Designing a minibinder against a DUF192 domain

Covering exposed aromatic and aliphatic side chains without stranding the charges beside them was the chemical problem at this site. The target, a DUF192 domain-containing protein from Candidatus Pacearchaeota, presented a short, greasy helix and loops rich in phenylalanine, with arginine and lysine alongside. The binder had 73 residues, arranged as an N-terminal loop and three helices. All structures and binding effects described here were computed, and none has been tested by experiment.

Target sequence: MKKKLIGLTLNGKKRNVEVFKVPWWYEGIGLMFQRRSKAKALIFEFRKPVSFKIHSFFVFFPFLAIWLNSKNKVIYSRVINPFNFGFSPSEKFVKLIEIPFNKSYDFLEFPSSKRKI

Starting binder: DEFPDWFYDEALEKALFKASEQGPKPFIKALKKLRARLLDMAEKEAKNEKQRKLALDAAAFLQAMIEELEKEQ

Computed backbone of the complex, before any changes:
């Protein structure tokens, strides 16, 4: 997969993250079957705006999903937990970034997915 | 860390990632190997019905993906 450097603004801080561009034949796998500690951030790019739902079946760790429009603006972001049914934002998107919750991406200071006890 | 590591297969994970760079035909071949591995895990390594069902469901998911990709060839 081709590496890309993507600038993201999270929690008011701009960070650069290296992502891997997913080829069309790999889109069905995404983060599935990966070890948490070795999973890499992915970017999915579509030729035209889409509205399909994503799921996390056979993904064994939480990840941050980031949907972008054709102007590269974030329209929504959400922590996705393992084995969740489909989700989509209300707006169409042309890019999706999936960032695993692991040590490689701790510098991004993810929005909390922890349950409070 | 939050889920059992028994799905872990480092050699197969590397093969999937490598095949993703080589095109759809090598990738389909890697998916078939992963599916065969999952069936073997369901038969020989699963320790309860939850693990067995998980491996079988994953194998079925991969079979559907393989069939869809083969239509695109």
């Amino acid at each position: 997969m081709k590496k890309k450097l993507i600038g993201l603004t999270l929690n008011g801080k701009k960070r650069n993250v290296e992502v891997f561009k997913v080829p069309w034949w790999y889109e069905g796998i995404g983060l599935m079957f990966q070890r948490r500690s070795k999973a890499k951030a992915l970017i999915f790019e579509f030729r035209k705006p889409v509205s399909f739902k994503i799921h996390s079946f056979f993904v064994f760790f939480p990840f941050l999903a980031i949907w972008l429009n054709s102007k590269n603006k974030v329209i929504y972001s959400r922590v996705i937990n393992p084995f969740n049914f489909g989700f989509s934002p209300s707006e169409k998107f042309v890019k999706l970034i999936e960032i695993p919750f692991n040590k490689s991406y701790d510098f991004l200071e993810f929005p909390s997915s922890k349950r409070k006890i | 860390d939050e889920f059992p590591d028994w799905f872990y297969d480092e050699a197969l994970e590397k093969a999937l990632f490598k095949a993703s760079e080589q095109g759809p035909k090598p990738f389909i071949k890697a998916l078939k190997k992963l599916r065969a591995r999952l069936l073997d895990m369901a038969e020989k390594e699963a320790k309860n019905e939850k693990q067995r069902k998980l491996a079988l469901d994953a194998a079925a998911f991969l079979q559907a993906m393989i069939e869809e990709l083969e239509k695109e060839q």

Each design was made from the reference, meaning the best design so far, and compared with it. Edits always refer to binder residues.

Phe61Leu, in helix 3, left predicted affinity about the same, so the starting binder stayed the reference. The phenyl ring had touched target Met32, His55 and Phe58. Leucine lost His55 but kept the other two, suggesting that a smaller hydrophobic group could do most of the job.

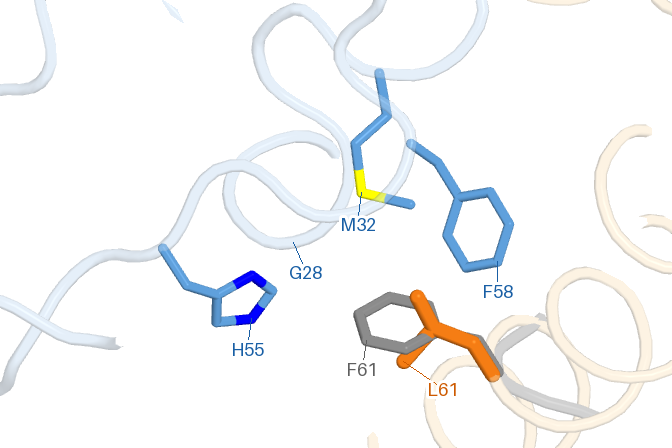
Phe61Leu beside target Gly28, Met32, His55 and Phe58, with the old side chain gray, the new one orange and target residues blue. The close-ups each come from a single predicted structure, whose polar contacts are dashed; the text follows the consensus of the predictions, so the two can differ.

Pro24His, in helix 2, lowered predicted affinity and was dropped. Both residues lay against target Trp24 and Trp25, so the contacts alone did not explain the loss. A polar imidazole may have suited those indole rings less well than a nonpolar side chain.

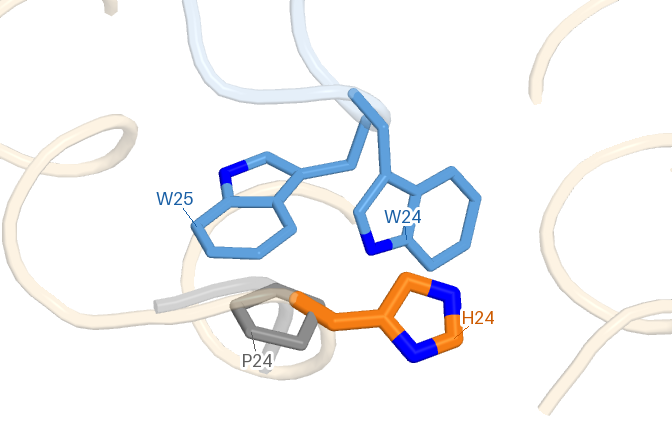
Pro24His with target Trp24 and Trp25.

Met65Ile, in helix 3, gave a better predicted binder and became the reference. Methionine had rested on target Gly28 and Ile29, whereas isoleucine only grazed these and Met32. The gain was not evident from the contacts, although a compact, less flexible side chain might have been easier to accommodate against the target helix.

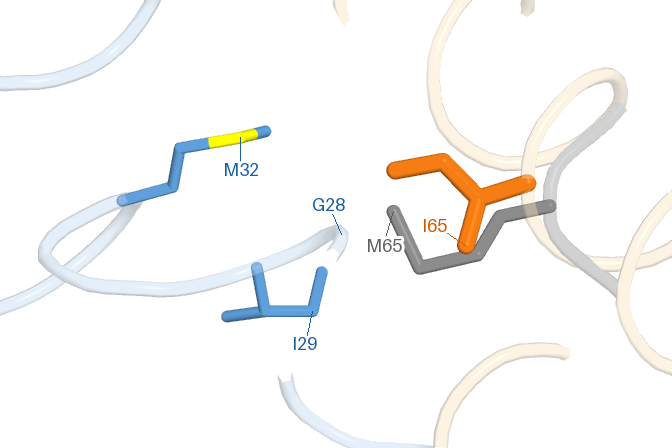
Met65Ile near target Gly28, Ile29 and Met32.

For Ser20Met + Pro24Met + Ala58Phe + Phe61Leu, spread over all three helices, the predicted effect was negative, and the set was discarded. Met20 reached target Met1, Val22 and Pro23, but the backbone hydrogen bond from this position to target Trp25 disappeared. Met24 kept proline's partners, Phe58 added target Met32, and Leu61 lost target His55 and Phe57. The extra bulk may have shifted the binder, but no single edit could be blamed.

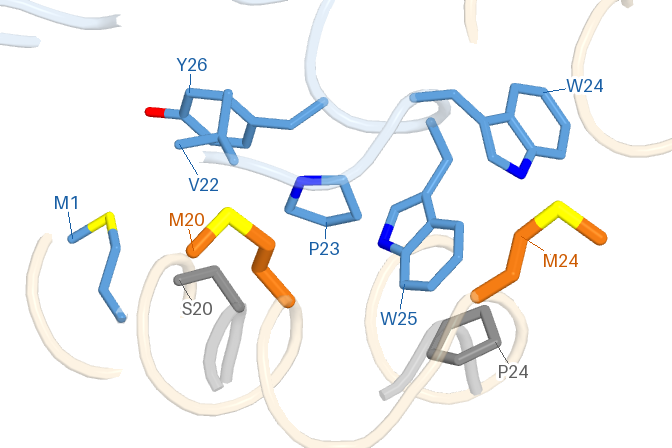
Ser20Met and Pro24Met with target Met1, Pro23, Trp24, Trp25 and Tyr26.

Predicted affinity was higher with Phe3Pro, in the N-terminal loop, and this became the reference. Proline lay against target Phe60 just as phenylalanine had, while binder Glu21 settled more closely against target Met1. Proline may have stiffened the loop while still offering a nonpolar face to the aromatic ring.

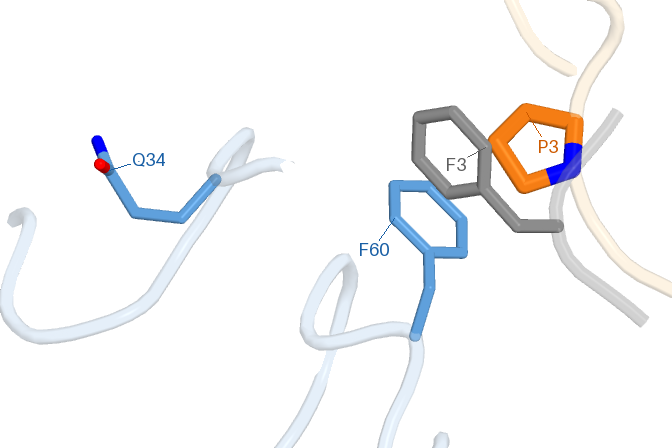
Phe3Pro with target Gln34 and Phe60.

Glu13Leu + Leu16Val + Phe17Met in helix 1, together with Glu68Arg in helix 3, was expected to help, and all four edits were carried forward. Glu13 had only skimmed target Phe33 and Arg35, whereas Leu13 nestled against target Phe33 and Gln34. Met17 kept target Met1 and exchanged target Phe20 for Tyr26. Val16 and Arg68 remained marginal, and binder Glu10 gained a salt bridge to target Arg35. Replacing a carboxylate beside a phenyl ring with leucine made chemical sense, but the credit belonged to the set.

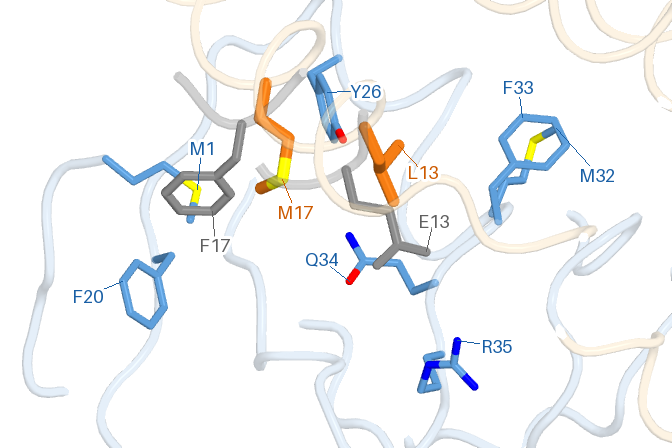
Phe17Met and Glu13Leu with target Met1, Phe20, Tyr26, Phe33, Gln34 and Arg35.

Pro3Phe + Tyr8Leu + Met17Arg + Ile65Met made a much poorer predicted binder and was not kept. In the loop, Phe3 made no lasting contact with target Phe60, and Leu8 lost target Gln34. In helix 1, Arg17 gave up target Met1 and Tyr26, a poor environment for a charge. In helix 3, Met65 traded target Met32 for Gly28. Two of these edits undid earlier gains, so the loss could well have had several causes.

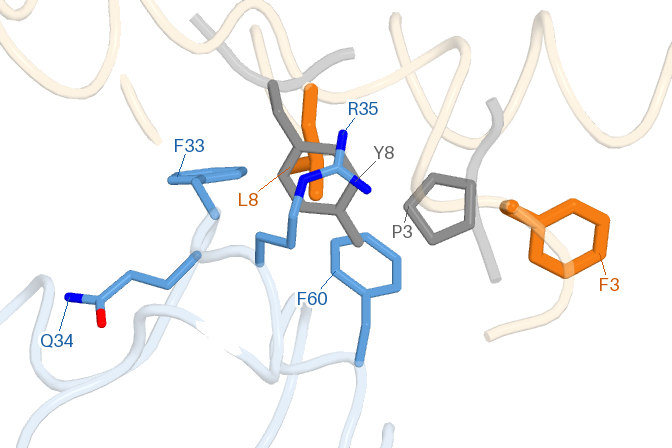
Tyr8Leu and Pro3Phe with target Phe33, Gln34, Arg35 and Phe60.

Glu21Ile, in helix 1, made no appreciable difference to predicted affinity, and the reference stood. Glutamate had both touched target Met1 and hydrogen bonded to its backbone. Isoleucine kept only the packing, so the hydrogen bond was either worth little or offset by the more hydrophobic contact.

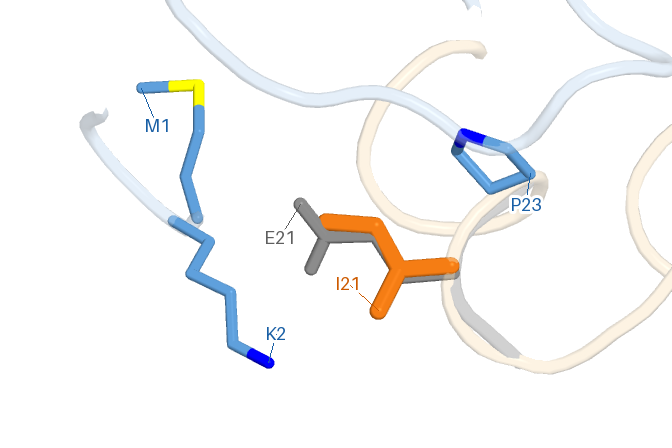
Glu21Ile with target Met1, Lys2 and Pro23.

Pro24Phe + Leu31Met + Ile65Phe + Arg68Ile, in helices 2 and 3, was expected to hurt and was set aside. Phe24 and Met31 kept their respective target partners, Trp25 and Ile29. Phe65 stayed on target Ile29 but swapped Met32 for Gly28, and Ile68 had no persistent contact. The added hydrophobic bulk thus found little new to cover, though the individual effects could not be separated.

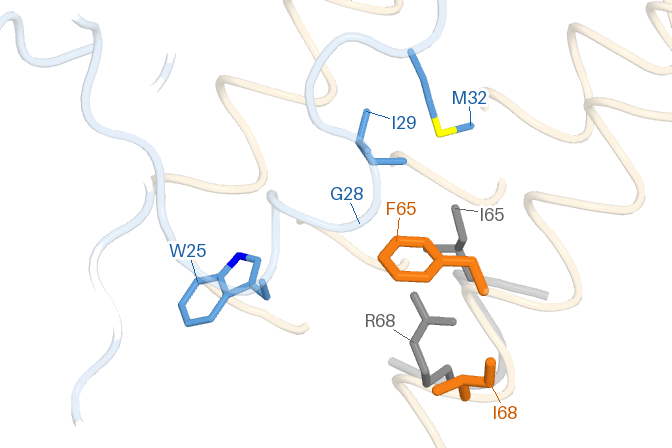
Ile65Phe and Arg68Ile near target Trp25, Gly28, Ile29 and Met32.

With Tyr8Glu, in the loop, predicted affinity was far lower, and tyrosine was retained. Its ring had spanned target Phe33, Gln34 and Arg35. Glutamate made only a salt bridge to Arg35, while binder Phe7 lost target Phe60 and binder Leu13 lost target Phe33. A charge pair was apparently no substitute for a broad ring that also supported the neighboring contacts.

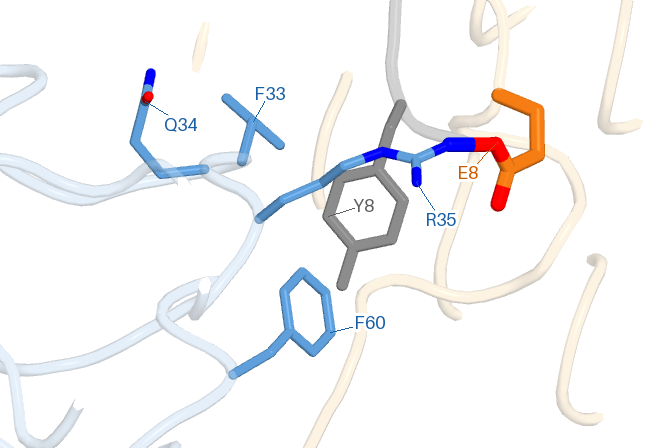
Tyr8Glu with target Phe33, Gln34, Arg35 and Phe60.

Asp5Gln, also in the loop, had a negative predicted effect and was dropped. Aspartate's salt bridge to target Arg35 became a hydrogen bond from a neutral amide. The partner was the same, which suggested that the negative charge itself mattered here.

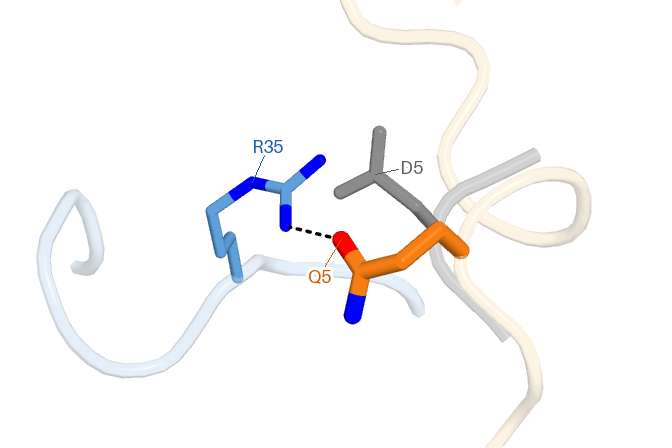
Asp5Gln with target Arg35.

Leu34Trp, in helix 2, produced a poorer predicted binder, leaving the reference unchanged. Tryptophan touched target Phe33 as leucine had, but binder Leu13 lost its hold on target Phe33 and Gln34. The indole probably crowded a spot that several binder side chains already shared.

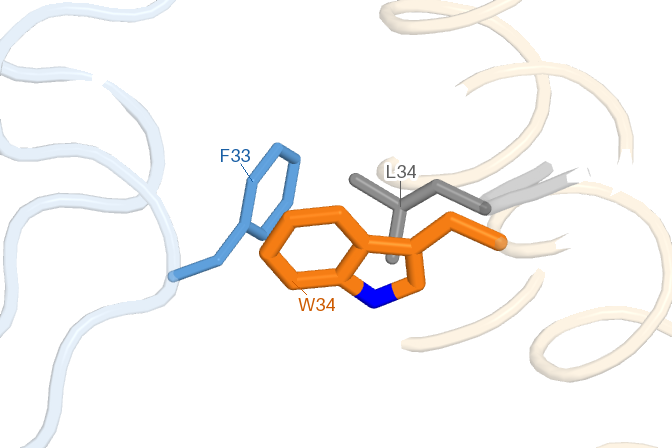
Leu34Trp with target Phe33.

Predicted affinity was lower for Leu13Phe, in helix 1, so leucine stayed. The ring kept target Phe33 and Gln34 and reached target Ile29 as well, but binder Phe27 and Ile65 both lost Ile29. The larger side chain seemed to gain its contact at its neighbors' expense.

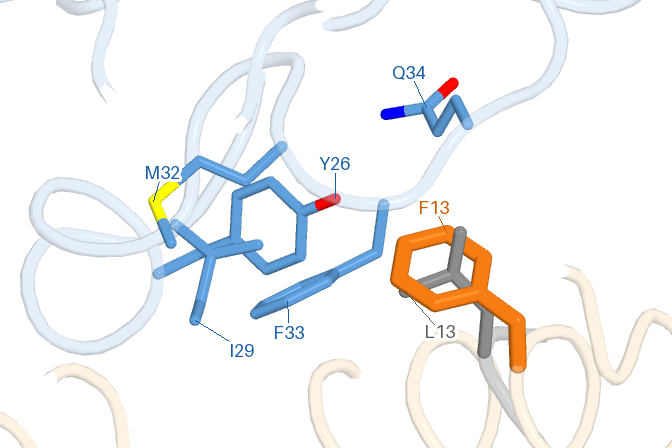
Leu13Phe with target Tyr26, Ile29, Met32, Phe33 and Gln34.

Glu10Tyr, in helix 1, was expected to hurt badly and was not adopted. Glutamate had formed salt bridges with target Arg35 and Lys38. Tyrosine still leaned on Lys38 but could balance neither charge, which probably accounted for the size of the predicted loss.

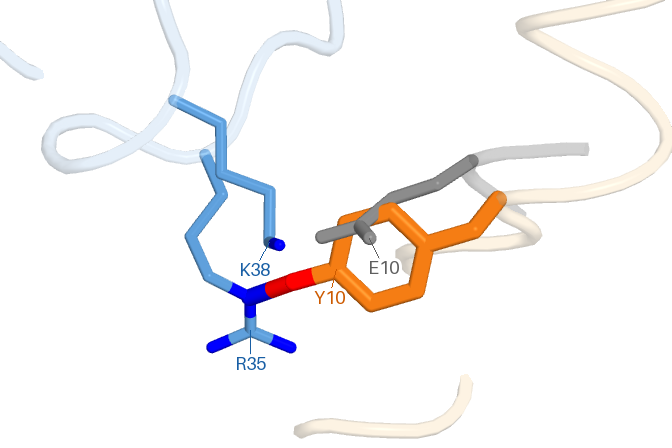
Glu10Tyr with target Arg35 and Lys38.

Asp1Glu, at the binder's N-terminus, was essentially neutral for predicted affinity, and the reference stayed. Either residue merely brushed target Phe60, so lengthening the side chain at the same charge had little to act on.

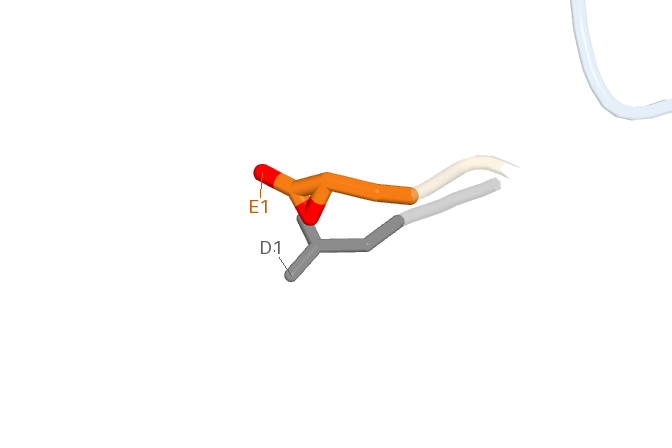
Asp1Glu, with no target residue close enough to be drawn.

For Leu13Gly + Val16His + Leu31Val + Phe61Tyr, across all three helices, the predicted effect was strongly negative, and none of the edits was kept. Gly13 gave up the packing against target Phe33 and Gln34, and the shorter Val31 no longer held target Ile29. His16 gained firmer contact with target Tyr26. Tyr61 hydrogen bonded to the backbone of target Gly28 but lost His55 and Phe57. Lost hydrophobic coverage plausibly outweighed the additions, and glycine may also have weakened helix 1.

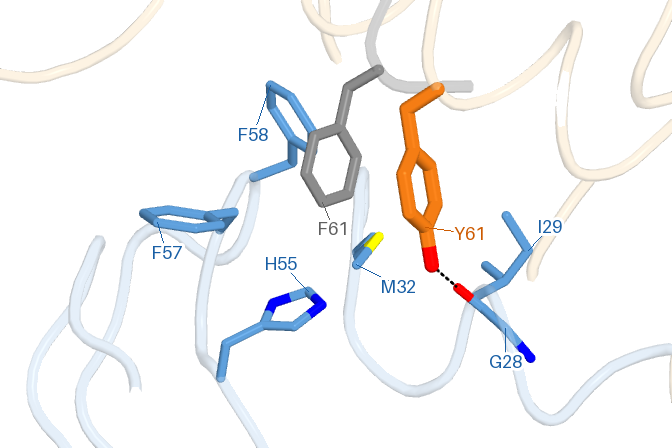
Phe61Tyr with target Gly28, Ile29, Met32, His55, Phe57 and Phe58.

Pro24Phe alone, in helix 2, left predicted affinity about level and did not replace the reference. Phenylalanine rested on target Trp25 as proline had. Its tolerance suggested that histidine's problem had been polarity rather than size, and that the earlier set containing Pro24Phe had suffered from its other edits or their combination.

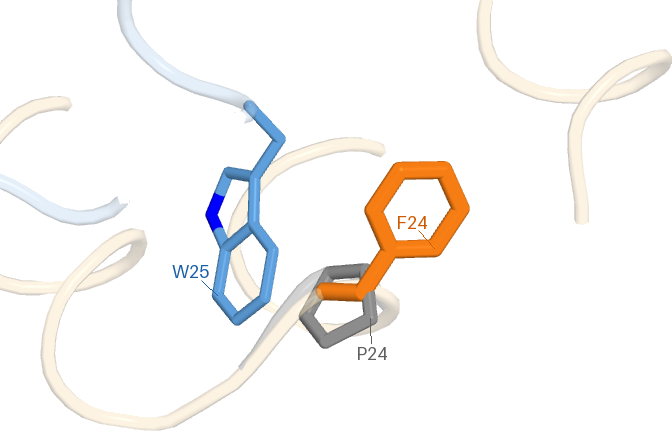
Pro24Phe with target Trp25.

The best design overall carried Phe3Pro + Glu13Leu + Leu16Val + Phe17Met + Met65Ile + Glu68Arg. It was a far better predicted binder than the start, with a confidently modeled interface.

Final binder: DEPPDWFYDEALLKAVMKASEQGPKPFIKALKKLRARLLDMAEKEAKNEKQRKLALDAAAFLQAIIERLEKEQ

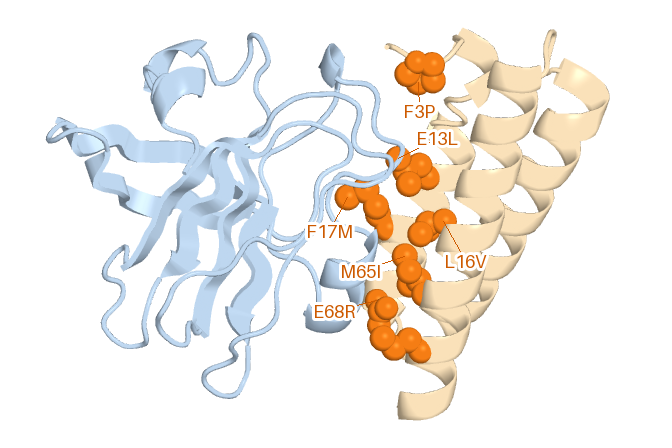
The final complex, with the target pale blue, the binder pale orange and side chains that differ from the start as orange spheres.

The predictions favored a closely fitted hydrophobic face with an acidic edge. Target Phe33 was the hub, surrounded by binder Phe7, Tyr8, Leu13, Leu34, Leu38 and Ala58. The broad ring of Tyr8 was preferred to an acid, and leucine to an aromatic at 13 and 34. Binder Met17, Phe27, Leu31 and Ile65 covered the target's helix and nearby methionines, with isoleucine preferred to methionine at 65, and Ser20 supplied a backbone hydrogen bond to target Trp25. Around target Phe58 and Phe60, the models favored proline at binder position 3 and accepted phenylalanine or leucine at 61.

At the edge, the predictions called for carboxylates at binder positions 5 and 10, facing target Arg35 and, for Glu10, Lys38 too. Positions 1 and 21 tolerated the changes tried, and 24 accepted either nonpolar ring. The changes to avoid, by these predictions, were removing those acids, putting polar side chains at 8 or 24, and adding bulk where the binder already enclosed target Phe33.